Target, a YlxR family protein from Mesomycoplasma: MKNNKSYSRKCIFTGEILEIDKLLRFTKNKSNIVIFDKDKNLQGRGSYLKNDFEIVTKALDKKSFNRSFKMNISKENYEELRKEVILFYGKN

Starting antibody Fv, numbered sequentially along each chain: VH: EVQLVESGGGLVQPGGSLRLSCAASGFTSDDFRMHWVRQAPGKGLEWVAYIRGDGIYTSYADSVKGRFTISADTSKNTAYLQMNSLRAEDTAVYYCARLDIDDDDDDVPVEPRGFAYWGQGTLVTVSS VL: DIQMTQSPSSLSASVGDRVTITCRASQSVSRSLAWYQQKPGKAPKLLIYSASTLQSGVPSRFSGSRSGTDFTLTISSLQPEDFATYYCQQQYELPFTFGQGTKVEIK

The two are predicted to dock like this:
């Protein structure tokens, strides 16, 4: 039996199947707040985006986590995530 | 059963335009994804373009960027390839192709399963 | 872009022969590699995905293997219907590039 690609996930925006090292992870905590899991070590259901600043920014603009986590994520949560993403990529 | 059917190929002069269609049937997922792959006469396969949904994300080979536009009508399960400023080197059989995946859970490991589904192809000839 | 270098370009073989086709990626593609068979005038047919997983309905004489960036398609006992052109394709990142193909001909 050959091991399947247990380390690949779908990018929720592009639909591409990518290995996890090409993806950023986001998770929803018990308070229904979406957290940027930079080190990929938080518990909970994950949602993945291609590690590309433009792609991540477009996904936030389109509220892609609403579909992925099957709920309305607050505008304030998206704004906080945008700030974290900008900082992660070293942009101001 | 799953089917992909291309149409719209034909003969066109250099600089001309042509629109290809790829009708998909037998898929149950509403997560529409489609690729175009072409093959020049006597040559190998070349990936051309990709679309997700009705255009939320698109990607193109460098050889066609700026000249080709992929689009889709997801209510009809149909992708389109608008080809403008056609050149002789665009002469090819154009296939649409799709991965065989069930990916309705965003946190489940998914393997890339290759292009399991292909249409029969439609020929585009660009000649002066 | 990731280049896929396929060898040989063509080979001649007899029914019953073991045939080996290789494909080398210009960088790591992990196990995200597929093999296709194509006959003249037909669309490609998927044989192998994830380097070594056999597609449903494909005969067990086809197998795939990986060593680093080197991938191998093996046909253990060539049959008359196996005379075709074979392509590898990486699916690690767009553009999903193909090898140039290997034509398997009757000796």
């Amino acid at each position: 039996m050959k091991n399947n690609k247990s380390y690949s996930r779908k990018c929720i925006f592009t639909g591409e199947i990518l290995e996890i090292d090409k993806l950023l992870r986001f998770t929803k905590n018990k308070s229904n707040i979406v957290i940027f899991d930079k080190d990929k070590n938080l518990q909970g259901r994950g949602s993945y985006l291609k590690n590309d600043f433009e792609i991540v920014t477009k996904a936030l603009d389109k509220k892609s986590f609403n579909r992925s986590f099957k709920m309305n994520i607050s505008k304030e949560n998206y704004e906080e995530l945008r700030k974290e993403v900008i900082l992660f990529y070293g942009k101001n | 059963e799953v089917q992909l059917v291309e149409s719209g190929g034909g003969l066109v002069q250099p600089g001309g335009s042509l629109r290809l269609s790829c009708a998909a049937s037998g898929f149950t997922s509403d997560d529409f994804r489609m690729h175009w792959v072409r093959q020049a006469p006597g040559k190998g396969l070349e990936w051309v373009a990709y679309i997700r949904g009705d255009g939320i994300y698109t990607s193109y080979a460098d050889s066609v960027k700026g000249r080709f536009t992929i689009s889709a009508d997801t209510s009809k399960n149909t992708a389109y390839l608008q080809m403008n400023s056609l050149r002789a080197e665009d002469t090819a059989v154009y296939y649409c192709a799709r991965l065989d995946i069930d990916d309705d859970d965003d946190d489940v490991p998914v393997e890339p399963r290759g292009f399991a589904y292909w249409g029969q192809g439609t020929l585009v000839t660009v000649s002066s | 872009d990731i280049q896929m270098t396929q060898s040989p370009s063509s080979l001649s073989a007899s029914v019953g022969d073991r045939v080996t086709i290789t494909c080398r990626a210009s960088q790591s593609v992990s196990r995200s590699l597929a093999w296709y068979q194509q006959k003249p005038g037909k669309a490609p047919k998927l044989l192998i995905y994830s380097a070594s997983t056999l597609q449903s309905g494909v005969p067990s004489r086809f197998s795939g293997s990986r060593s680093g960036t080197d991938f191998t398609l093996t046909i253990s006992s060539l049959q008359p219907e196996d005379f075709a052109t074979y392509y590898c394709q990486q699916q690690y990142e767009l553009p999903f590039t193909f090898g140039q193909g290997t034509k398997v001909e009757i000796k």

All structures and binding effects here come from computation rather than experiment.

## Candidate 1

Problem: What do heavy V110N and light Y92V do to the starting design?

Solution: Predicted binding is reduced. Heavy N110 keeps the backbone hydrogen bond to target S8 and the contact with I17. Light V92 reaches target K22 but no longer E19, and light E93 loses its salt bridge to K22, so the smaller side chain may be the cost.

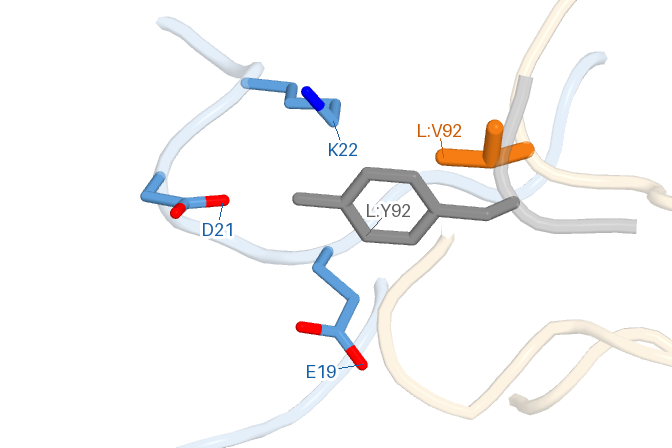
Light Y92V near target E19 and K22, with the old side chain gray, the new one orange and target residues blue. Only one of the repeated predictions is pictured each time, with dashes for its possible hydrogen bonds; only those that persist from model to model count as bonds in the text.

## Candidate 2

Problem: How does the starting design respond to heavy R33F, Y57N, D107L and V108F?

Solution: It scores far lower, and its placement on the target becomes uncertain. Heavy R33 originally hydrogen-bonds to the target G15 backbone, heavy Y57 rests against target T14 and I55, and heavy D107 pairs with target R9. No single substitution can be blamed.

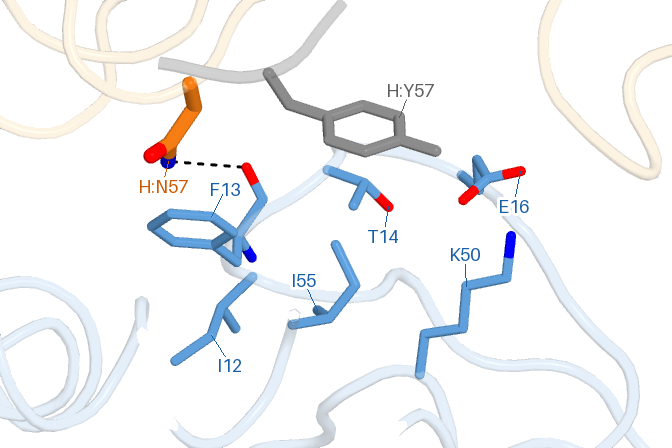
Heavy Y57N beside target F13, T14 and I55.

## Candidate 3

Problem: What about heavy D30G, Y57L, D103E and V110P?

Solution: These are expected to hurt badly, leaving no reliable bound structure. Proline lacks an amide hydrogen, so it could disrupt the backbone pairing of heavy 110 with target S8. The ring at heavy 57 also disappears.

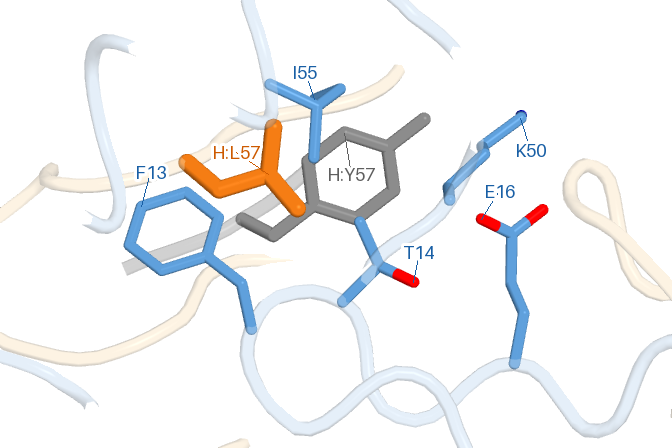
Heavy Y57L near target F13, T14 and I55.

## Candidate 4

Problem: What follows from heavy D30Y, D31Y, D107Q and E111I?

Solution: Predicted binding falls sharply, and the binding mode is unresolved. Every substitution removes a negative charge, including the salt bridges from heavy D31 to target K10 and heavy D107 to target R9. That plausibly suits this basic surface poorly.

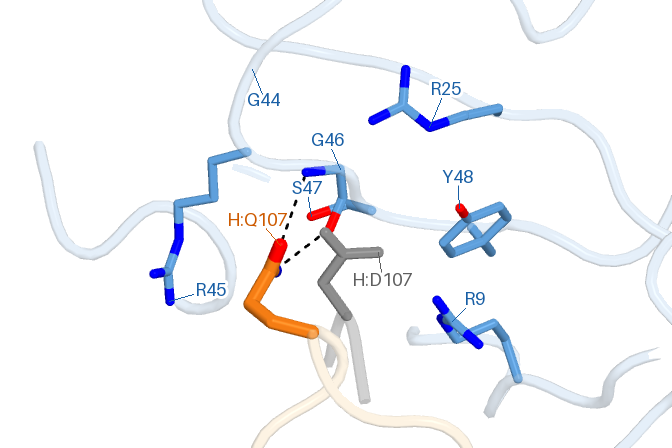
Heavy D107Q among target R9, R45, G46 and Y48.

## Candidate 5

Problem: How do heavy I56D and Y57F fare in CDR-H2?

Solution: Predicted binding is improved, making this the current lead. Heavy F57 keeps target T14 and I55 and adds F13, suggesting that this largely nonpolar patch needs no hydroxyl. Heavy D56 brings a negative charge near target K62, though contact is faint. Either could contribute.

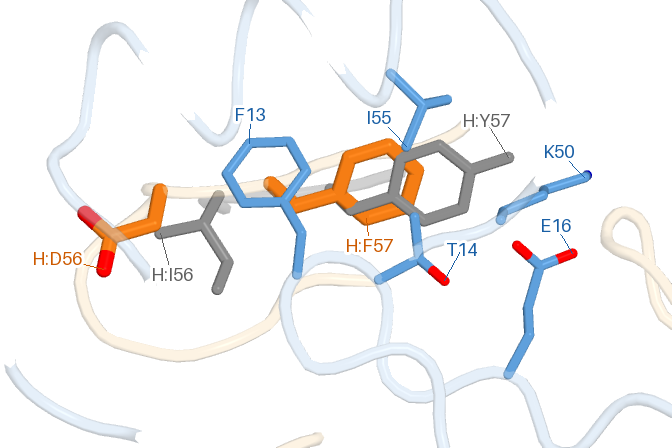
Heavy Y57F and I56D with target F13, T14 and I55.

## Candidate 6

Problem: What happens when the current lead takes heavy P109G and light Q27R?

Solution: The candidate scores below it. Heavy P109 lies against target R9, whereas glycine only grazes it and may loosen CDR-H3. Light R27 finds no lasting partner in place of glutamine's faint contact with target K22.

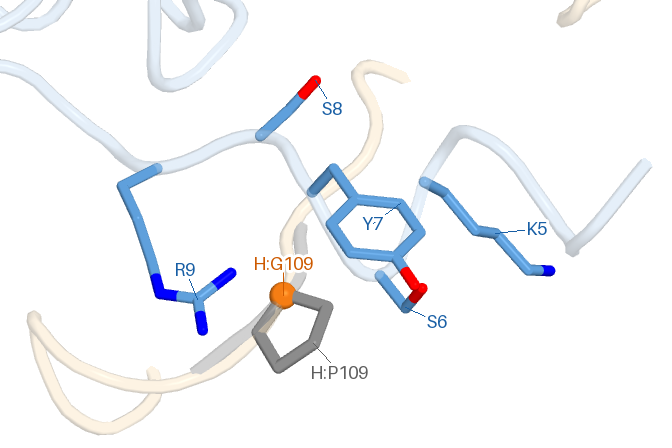
Heavy P109G alongside target S6, S8 and R9.

## Candidate 7

Problem: What is the effect of heavy D103E with V110W?

Solution: Predicted binding is greatly reduced. Heavy 103 trades its salt bridge to target K10 for a backbone hydrogen bond. Heavy W110 retains target S8 and I17 but loses valine's contacts with R9 and K10. Both larger side chains may fit this stretch less well.

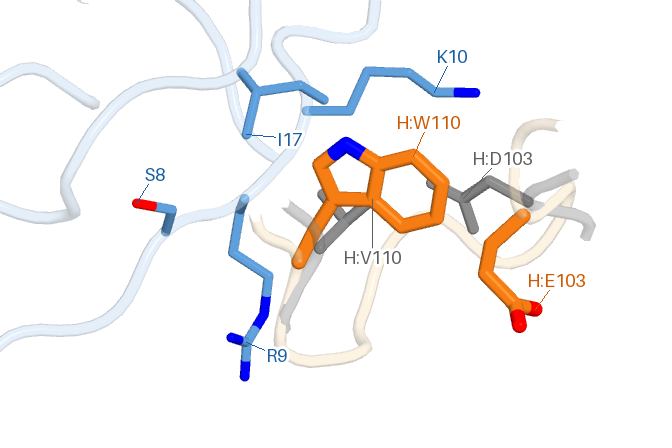
Heavy V110W and D103E around target S8, R9, K10 and I17.

## Candidate 8

Problem: Where do heavy D56L and light Y92W leave the design?

Solution: It scores far below the current lead. Heavy L56 meets target F13 but gives up the charge near K62. Light W92 still touches target E19 and K22, yet loses L18 and the hydrogen bond to the E19 backbone, suggesting that a larger ring cannot simply replace tyrosine.

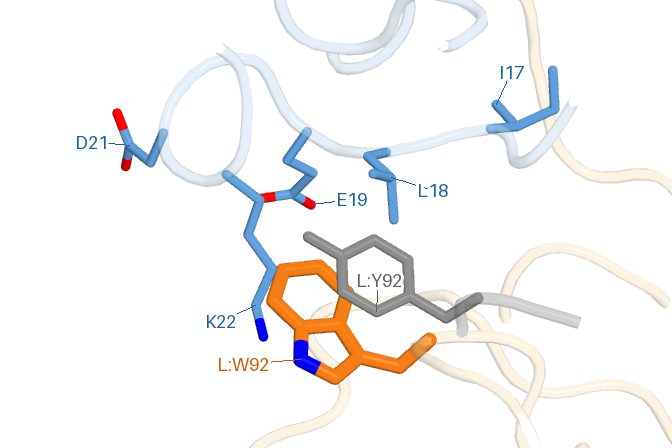
Light Y92W next to target L18, E19 and K22.

## Candidate 9

Problem: What comes of heavy F57G, D107N and V108T with light E93S?

Solution: The combination is expected to hurt, and the antibody shifts position. Heavy G57 loses the ring's packing against target F13, T14 and I55. Heavy N107 only brushes target R45, giving up the bonds to R9, G46 and Y48, while light S93 loses a salt bridge to target K50. The shift obscures individual effects.

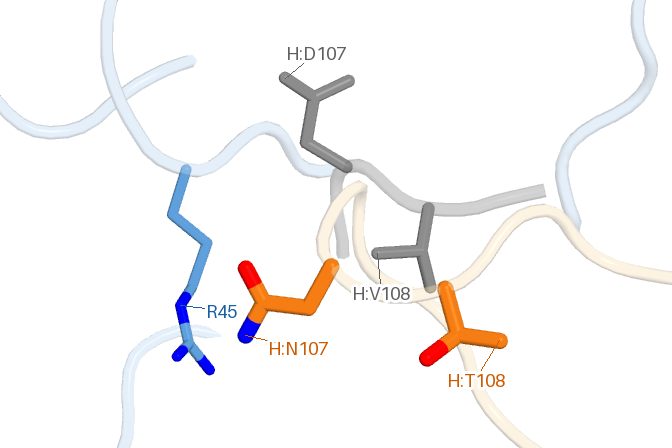
Heavy D107N and V108T with target R45, the old binder overlaid on the new pose.

## Candidate 10

Problem: How does CDR-H3 respond to heavy D107I and P109G?

Solution: Predicted binding drops steeply. Isoleucine cannot reproduce aspartate's salt bridge to target R9 or its hydrogen bonds to G46 and Y48, and heavy G109 again gives up packing against R9. The loop probably loses both polar anchoring and stiffness.

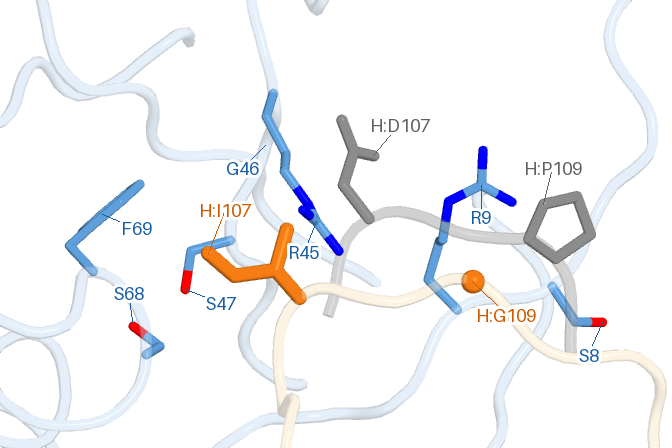
Heavy D107I and P109G near target S8, R9, R45 and G46.

## Candidate 11

Problem: What do heavy F57L and D106F bring?

Solution: The pair scores far below the current lead, with no dependable placement. Heavy 57 loses its ring, and a bulky group replaces heavy D106, which bonds to target K10 and S68 in the current lead. Crowding there is possible but unconfirmed.

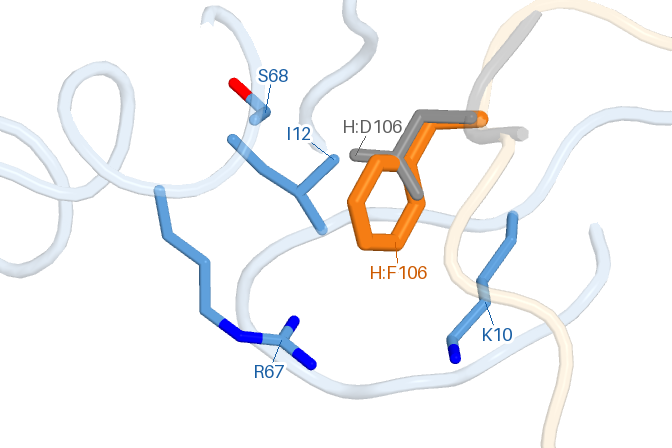
Heavy D106F amid target K10, I12, R67 and S68.

## Candidate 12

Problem: What results from heavy R52Y with D106P?

Solution: These are expected to help, and both enter the current lead. Heavy R52 hydrogen-bonds to the target backbone from C11 to F13, but sits near the like charges of K10 and R67. Tyrosine covers target F13, T14 and G15 and probably relieves that repulsion. Heavy P106 gives up the bonds to target K10 and S68, and heavy D107 those to R9 and Y48, so these appear dispensable here.

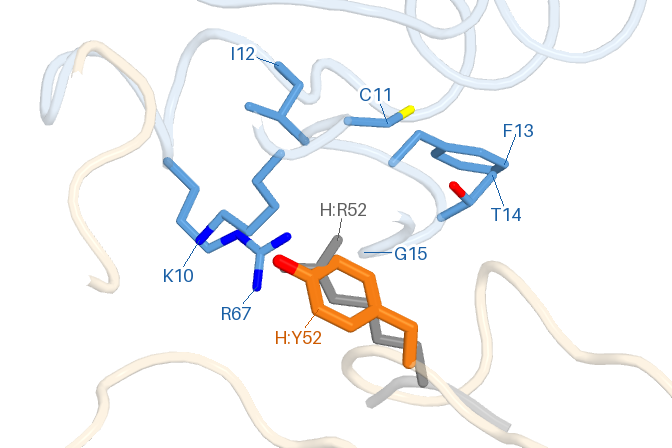
Heavy R52Y with target K10, F13, T14, G15 and R67.

## Candidate 13

Problem: How do heavy D105W and P109N compare with the current lead?

Solution: They score below it. Heavy W105 leans against target R45 where aspartate makes a salt bridge. Heavy N109 exchanges packing with target S6 and R9 for contact with Y7 and a hydrogen bond to the S8 backbone. These gains apparently fail to compensate.

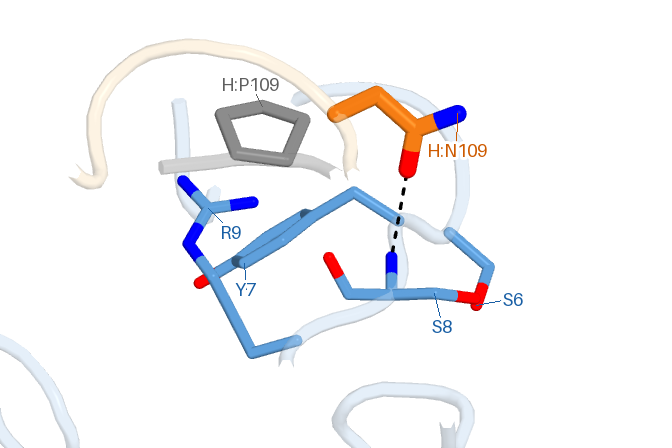
Heavy P109N beside target S6, Y7, S8 and R9.

## Candidate 14

Problem: What changes with heavy G53T and D104L?

Solution: Predicted binding is reduced. Neither new residue holds onto the target, whereas heavy G53 skims target R67 and the heavy D104 backbone bonds to target K10. Lost negative charge or altered loop shape may matter, but the contacts do not settle it.

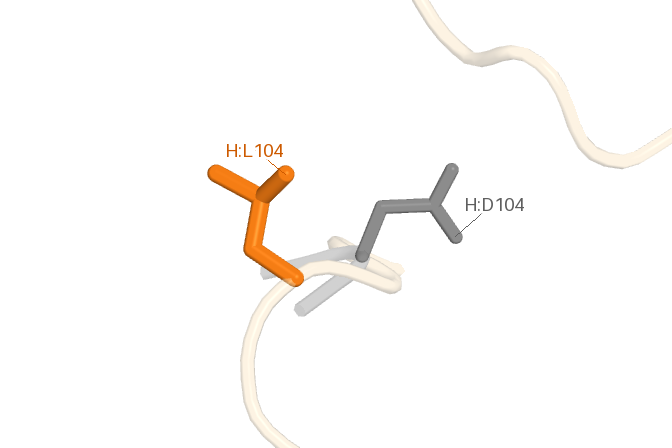
Heavy D104L, with the old binder overlaid on the new pose and no target residue close enough to draw.

## Candidate 15

Problem: What about heavy L99I, D104E and V108D with light S32F?

Solution: This scores above the current lead and replaces it. Light F32 reaches target I17, L18 and E19 where serine makes no stable contact, a plausible source of the gain. Heavy I99 and D108 touch the target only lightly. Heavy E104 keeps its charge but loses the backbone bond to target K10, while heavy D103 gains a salt bridge there.

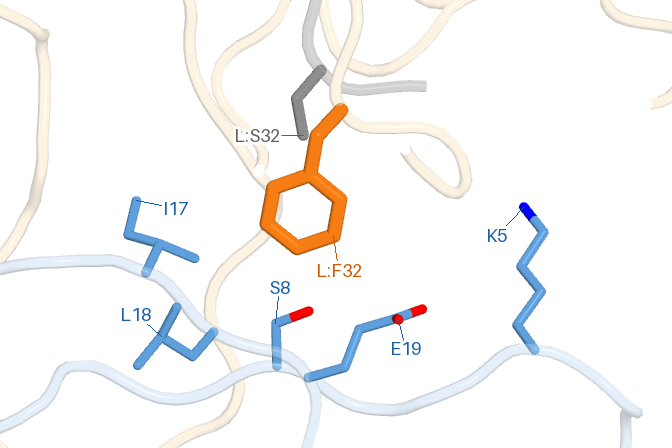
Light S32F against target I17, L18 and E19.

## Candidate 16

Problem: How does the design take heavy D30G, Y52L and D108P with light Y92S?

Solution: Predicted binding is much reduced. Heavy L52 keeps target T14 and G15 but loses F13, and light S92 barely reaches target K22. Heavy D56 also loses its packing with target F13 and K62. Removing the rings probably matters, though peripheral negative charges disappear too.

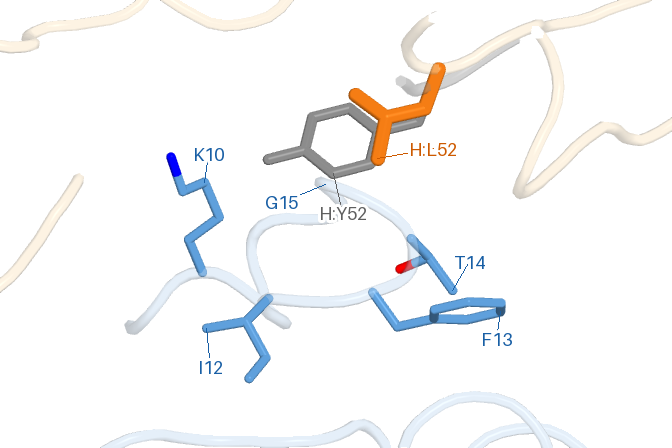
Heavy Y52L near target F13, T14 and G15.

## What the predictions favor

Candidate 15 is the overall best and scores far above the start. It carries heavy R52Y, I56D, Y57F, L99I, D104E, D106P and V108D, plus light S32F.

Final sequence: VH: EVQLVESGGGLVQPGGSLRLSCAASGFTSDDFRMHWVRQAPGKGLEWVAYIYGDGDFTSYADSVKGRFTISADTSKNTAYLQMNSLRAEDTAVYYCARIDIDDEDPDDPVEPRGFAYWGQGTLVTVSS VL: DIQMTQSPSSLSASVGDRVTITCRASQSVSRFLAWYQQKPGKAPKLLIYSASTLQSGVPSRFSGSRSGTDFTLTISSLQPEDFATYYCQQQYELPFTFGQGTKVEIK

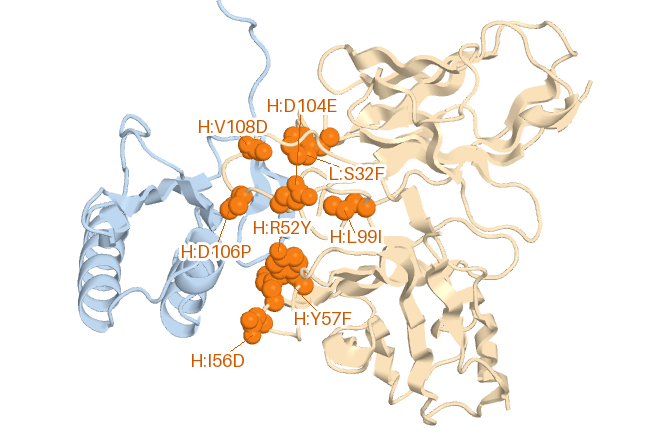
The final complex, with the target pale blue, the binder pale orange and side chains that differ from the start as orange spheres.

The predictions favor aromatic rings at heavy 52 and 57 over target F13, T14, G15 and I55, phenylalanine at light 32 against target I17 to E19, and tyrosine at light 92 beside target K22.

They also favor aspartates facing the target's basic residues: heavy D31 and D103 at K10, heavy D56 at K62, and heavy D105 and D107 around R45 and G46. Heavy P109 and V110 hold the target segment around S8 and R9 through compact side chains and backbone pairing.

They disfavor neutralizing heavy 107, removing the rings, replacing heavy P109 or V110, and placing arginine at heavy 52 near target K10 and R67. Because every candidate combines substitutions, these preferences for individual positions remain inferences.